Designing a minibinder against an acyl carrier protein

A conserved serine, where acyl carrier proteins attach their phosphopantetheine arm, marks one end of the site on this acyl carrier protein from Rhizobiaceae. Beyond it lie a nonpolar helical face and an acidic patch. All structures and binding outcomes here are computed, and none has been measured.

Target sequence: MEISGLPSRDASHQERTPIGNSRAEVAGRVREIIIEQLGVDAALAVDDASIVEDLGADSLELAQIVMMIEDEFDVEIPEEAADAITTVGTAIDFVVASTAKS

Starting binder: SSERLKRKKKRVRRSFRSYFEEFRDLIRNGKSKKALRAFLEEFEKLAEQYIEAILSDDDDDEDEDDLEEVKRLLRRYMRRFKAVFEDELDKLQ

Predicted complex (target, then binder):
């Protein structure tokens, strides 16, 4: 039924997500975790928003967000990677990279 | 099976999230540094008991690599919790 390499695949598959976890899908799920944990307005959780400085997370809340992301996506976020997750967008990018494998 | 591994990892993550929430509640209730360190010692004992329980659980169709993965997760979460705990203690006066 499926033809390998056929353009009938969605255009989103042509980007960098051959598995199906598009950046948009990851972003929605990551934002939801952040919004719920911090109790912030969804409009504030934009990619450039600093989780600490703009959204007001303390270090405990940031650690919980990291652990919830690991659980949601079944990925491992080592300490160095967790230190690099400073904005909503960097969290999304890490998950995309971790689930896309190449 | 990989579903059983996912469930064990989920239980570990959920347990640690609960401990993080409890620790945060203790800070918000103004507990002393001594009380918070006592909580950390109790938490470390519970984590060791968790490792023992996982090691003795033979319900899995057993996979030594899967068991080692769960142990690595536990140890990583323990380090993360302790690092955040010490950082928060340093902020308290």
């Amino acid at each position: 039924m499926e033809i390998s390499g056929l353009p009938s695949r969605d255009a989103s598959h042509q980007e960098r997500t051959p598995i199906g976890n598009s950046r948009a899908e990851v972003a929605g799920r990551v934002r939801e975790i952040i919004i719920e944990q911090l109790g912030v307005d969804a409009a504030l959780a934009v990619d450039d928003a600093s989780i600490v400085e703009d959204l007001g997370a303390d270090s405990l809340e940031l650690a919980q967000i990291v652990m919830m992301i690991e659980d949601e996506f079944d990925v491992e976020i080592p300490e160095e990677a967790a230190d690099a997750i400073t904005t909503v967008g960097t969290a999304i990018d890490f998950v995309v990279a971790s689930t896309a494998k190449s | 099976s990989s579903e059983r591994l996912k469930r064990k990892k989920k239980r570990v993550r959920r347990s640690f999230r609960s401990y993080f929430e409890e620790f945060r509640d203790l800070i918000r209730n103004g507990k002393s540094k001594k009380a918070l360190r006592a909580f950390l010692e109790e938490f470390e004992k519970l984590a060791e008991q968790y490792i023992e329980a996982i090691l003795s659980d033979d319900d899995d169709d057993e996979d030594e690599d899967d068991l080692e993965e769960v142990k690595r997760l536990l140890r990583r979460y323990m380090r993360r919790f302790k690092a955040v705990f010490e950082d928060e203690l340093d902020k308290l006066q």

The binder's first and third helices face the site, with F16, F20 and F23 covering target L60 through M67 and basic residues meeting the acids. Each trial modifies the baseline, the best design so far.

What happens with F20L and R24H in the first helix and E88W in the third?

Result: Predicted affinity is about level, and the baseline stays. Binder L20 keeps target L60, A63 and Q64, while binder F81 picks up M67. H24 and W88 both touch target L60 but give up hydrogen bonds to Q64 and S59, respectively.

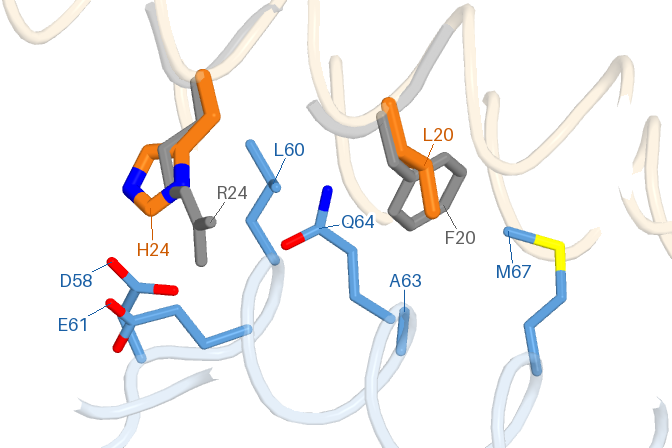
F20L and R24H near target L60 and Q64, with old side chains gray, new ones orange and target residues blue. These views use one predicted model apiece and draw its polar contacts as dashes; the discussion ignores those that don't recur across predictions.

How does the third helix take Y77G, R79L and D87S?

Result: Predicted affinity falls, and no reliable pose emerges. Binder Y77 had packed against target M67 and hydrogen-bonded to E70, while R79 paired with target E79. Losing these may matter, and glycine may also loosen the helix.

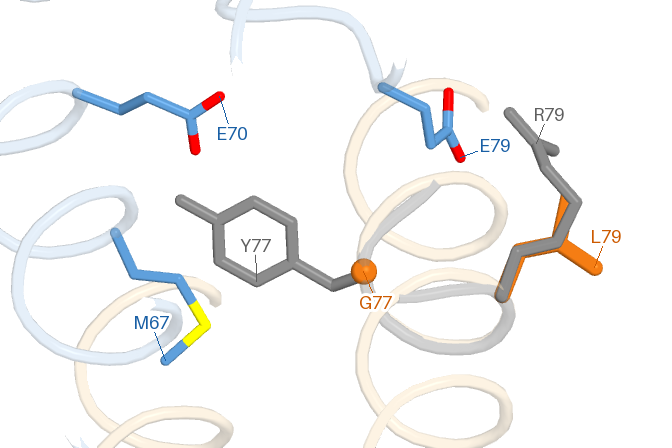
Y77G and R79L on the earlier pose, beside target M67, E70 and E79.

What about K10R, R17Q, F20W and R24Y, all in the first helix?

Result: This variant comes out behind in the prediction, its placement uncertain. Glutamine cannot keep binder R17's salt bridge to target D71, and the new rings may crowd target L60.

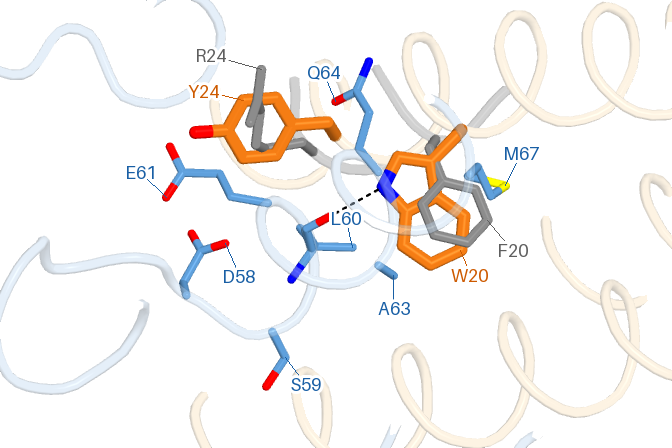
F20W and R24Y near target L60, Q64 and M67.

Suppose we combine R17M, F20L, N29A and E88H?

Result: Predicted affinity rises, making this the baseline. Binder M17 trades a salt bridge for packing across target M67, M68 and D71, and binder R14 takes over pairing with D71. L20 and H88 lie against target L60; A29 has no stable partner. Methionine plausibly suits its nonpolar neighbours, though no substitution is isolated.

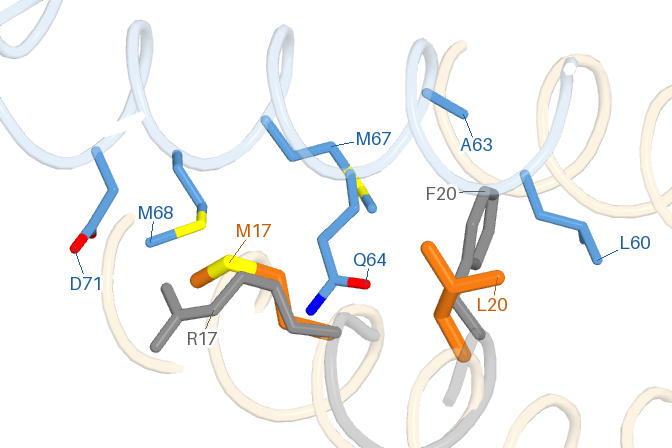
F20L and R17M facing target L60, M67, M68 and D71.

Where do L20I, F23E, R24H and V84T lead?

Result: There is a large predicted loss, with no dependable pose. All four original side chains touched target L60, so putting charged or polar groups around that leucine is a likely cost.

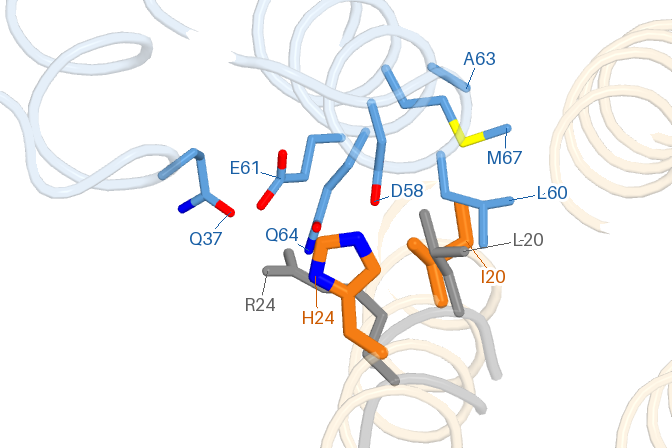
R24H and L20I around target L60, E61 and Q64.

What do F16M and L20K do?

Result: The modelled interaction gets much weaker, and the binder cannot be placed reliably. Binder F16 only grazed target M67, whereas L20 sat against target L60 and Q64. Burying lysine's charge there is probably unfavourable.

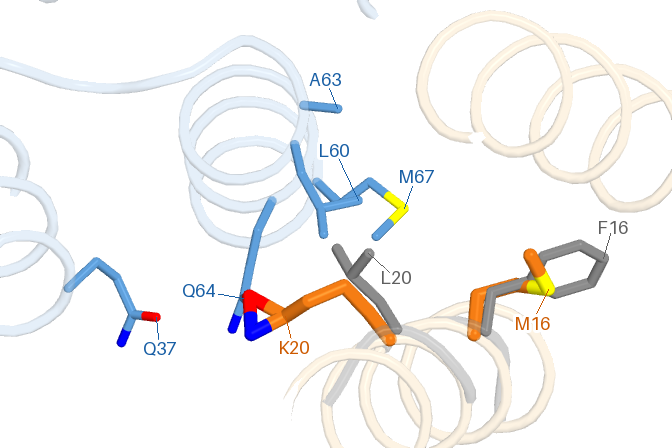
L20K and F16M beside target L60, Q64 and M67.

And L73V with R80I, in the third helix?

Result: The prediction hardly moves, so neither is kept. Binder R80 had paired with target E70 and hydrogen-bonded to the I77 backbone; isoleucine merely brushes target A63 and M67. Binder position 73 stays out of contact. Those polar links appear dispensable.

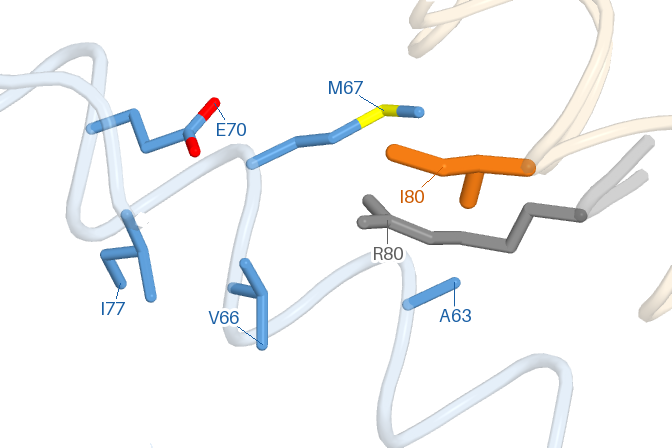
R80I near target A63, M67, E70 and I77.

What does R79V do alone?

Result: Predicted affinity is essentially unchanged, as is the baseline. Valine drops the salt bridge to target E79, but binder R80 picks it up, perhaps compensating.

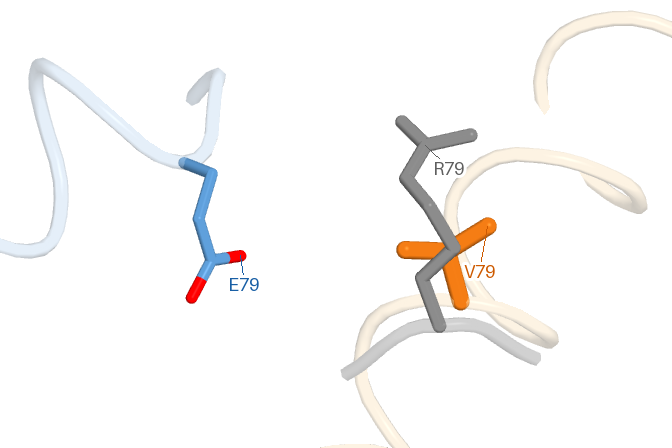
R79V opposite target E79.

How do F16L, R24L and R79M fare?

Result: This is expected to be a weaker binder. Binder L16 still grazes target M67, and R80 again covers target E79. L24 keeps target L60 but loses the salt bridge to E61. Binder E69 also sits near target E76, so repulsion may contribute.

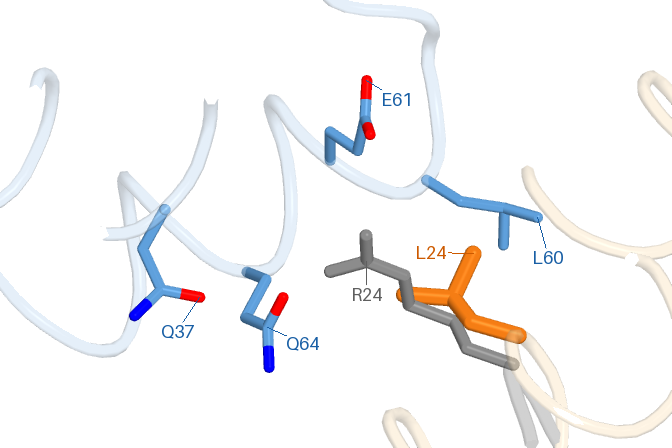
R24L beside target L60 and E61.

What follows from R14H and R80T?

Result: The pair comes out ahead in the prediction and is carried forward. Binder position 14 lets go of target D71, while T80 gives up target E70 and I77 and only skims A63 and M67. These lost contacts do not explain the gain.

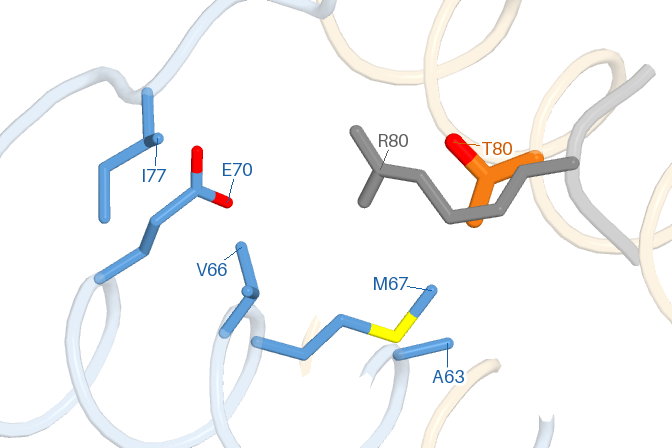
R80T near target A63, M67, E70 and I77.

What if R24G removes a side chain altogether?

Result: The modelled interaction gets stronger, and G24 joins the baseline. Arginine was now resting against target E61 without a salt bridge; glycine lightly touches target L60. Elsewhere, binder K9 switches from target D74 to E76, and R13 leaves target D74 and gains M67. Less bulk may let the first helix settle differently.

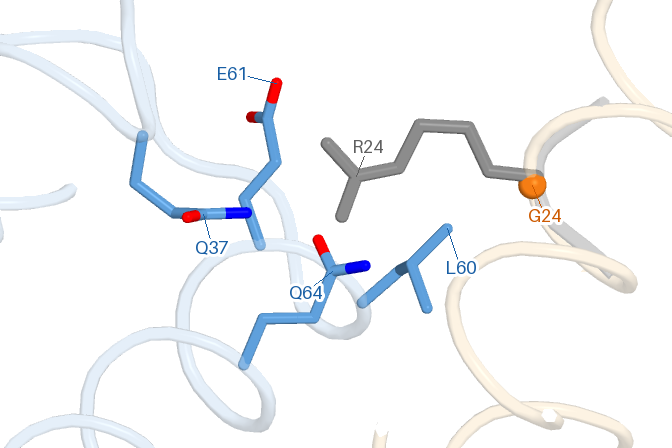
R24G beside target L60, E61 and Q64.

What comes of I27L in the first helix and D63T in a loop?

Result: A predicted gain follows, and both are kept. Binder L27 just reaches target L60, while T63 has no stable partner. Binder H88 adds packing against target D58 and a hydrogen bond to S59, possibly securing this end.

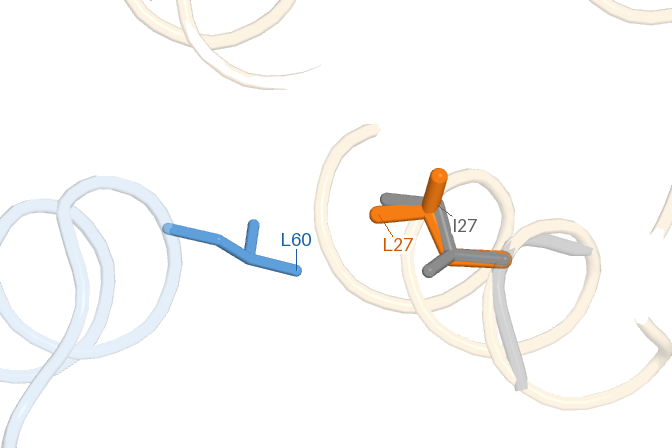
I27L near target L60, with the old binder laid onto the new pose.

How about R13H, H14K, L27V and R76M?

Result: Predicted affinity falls sharply. Binder H13 still covers target M67, E70 and D71, but without the salt bridge. K14 loses the hydrogen bond H14 had by now formed with target D71, and V27 leaves target L60. M76 abandons target E70, I77, P78 and E79, and binder Y77 also loses E70. Much of the polar network is gone, plausibly explaining the drop.

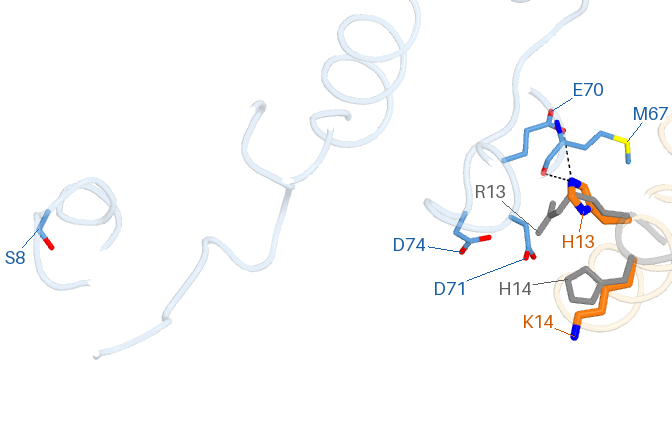
R13H and H14K facing target M67, E70 and D71.

What is the effect of H14N with R76W?

Result: The design is expected to bind far more weakly. Binder N14 scarcely reaches target D71. W76 lies on target P78, E79 and A82, but lacks arginine's salt bridge to E70 and hydrogen bond to the I77 backbone. Packing seems a poor replacement for these polar links.

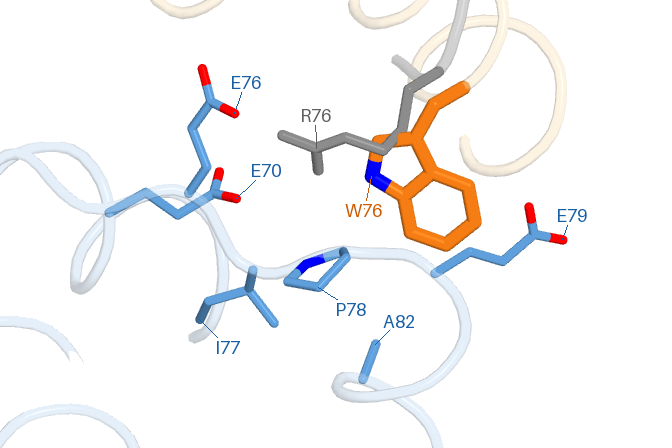
R76W beside target E70, I77, P78 and E79.

Where do R13Y, H14D, F16L and M17Y leave the first helix?

Result: The variant lands far behind in the prediction, without a trustworthy pose. The original residues covered target M67, M68, E70 and D71. Removing a positive charge and adding a negative one beside those acids probably hurts.

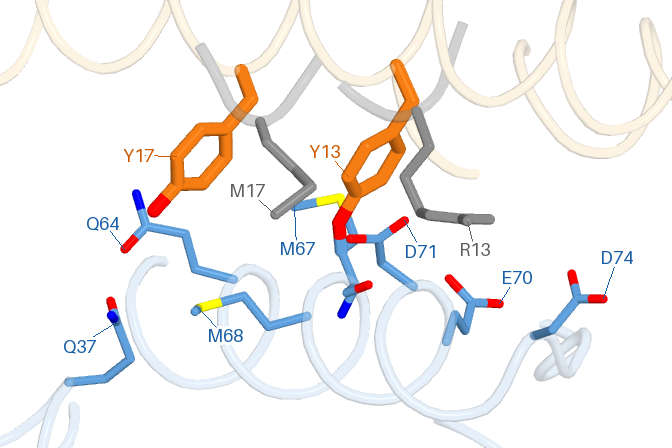
R13Y and M17Y near target M67, M68 and D71.

What changes with K6R, E21A and F43V?

Result: Predicted affinity rises, and all three enter the baseline. Binder R6 forms a salt bridge with target D74, where lysine had no lasting contact. Binder position 21 still brushes target Q64, and V43, in the second helix, stays off the interface. The new ion pair may help, but is not tested alone.

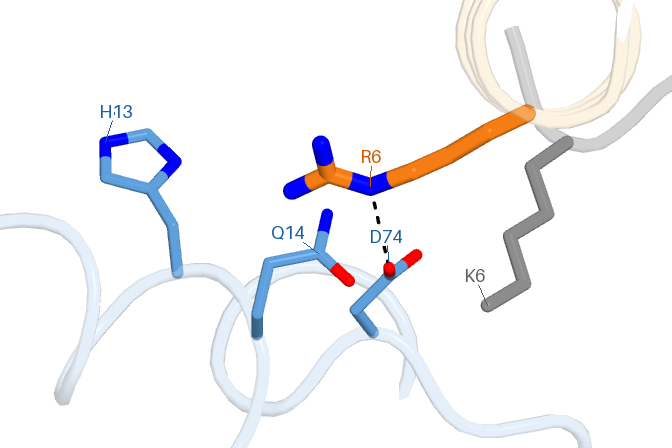
K6R beside target D74.

What do M17R, L20Q and R76F bring?

Result: The predicted loss is large, and the pose is unresolved. Polar side chains replace binder M17 and L20 over the target's nonpolar face, while phenylalanine cannot reproduce R76's bonds to target E70 and I77. Either change could contribute.

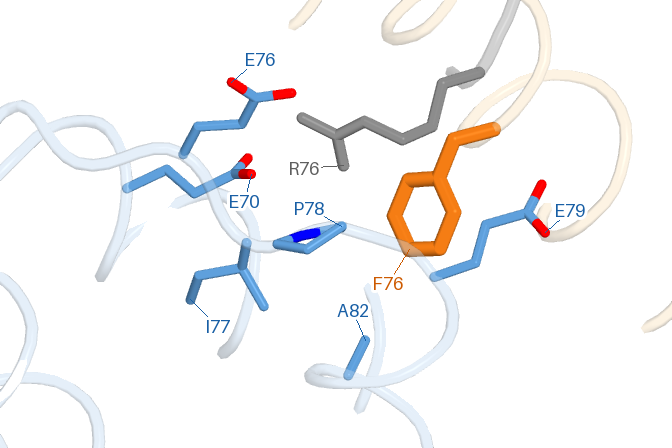
R76F near target E70, I77 and P78.

The best design carries K6R, R14H, R17M, F20L, E21A, R24G, I27L, N29A, F43V, D63T, R80T and E88H. It comes out far ahead of the start in the prediction, with a confidently modelled interface.

Final sequence: SSERLRRKKKRVRHSFMSYLAEFGDLLRAGKSKKALRAFLEEVEKLAEQYIEAILSDDDDDETEDDLEEVKRLLRRYMRTFKAVFEDHLDKLQ

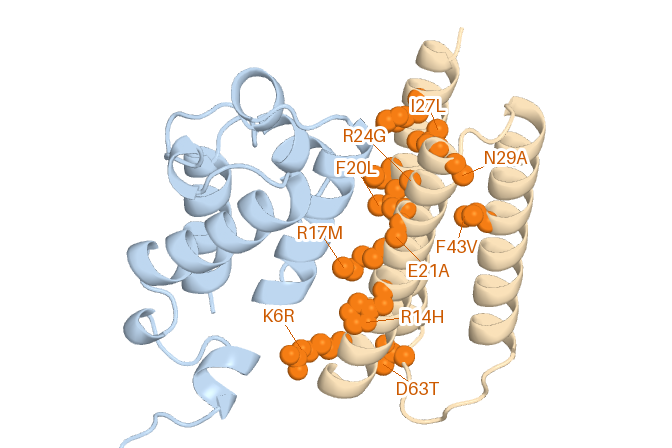
The final complex, with the target pale blue, the binder pale orange and substituted side chains as orange spheres.

So what does this target want? The predictions favor nonpolar side chains over target L60, A63, M67 and M68, supplied by binder F16, M17, L20, F23 and V84, with glycine at 24. Around them, they favor charged and hydrogen-bonding partners: binder R6 for target D74, R13 and H14 for target D71, R76 and Y77 for target E70, and H88 for target S59.

They disfavor charged or polar residues at binder positions 20 and 23, and nonpolar replacements for R76, although that evidence comes from combined substitutions. Not every salt bridge needs saving: binder R79 and R80 can each be replaced without a predicted loss.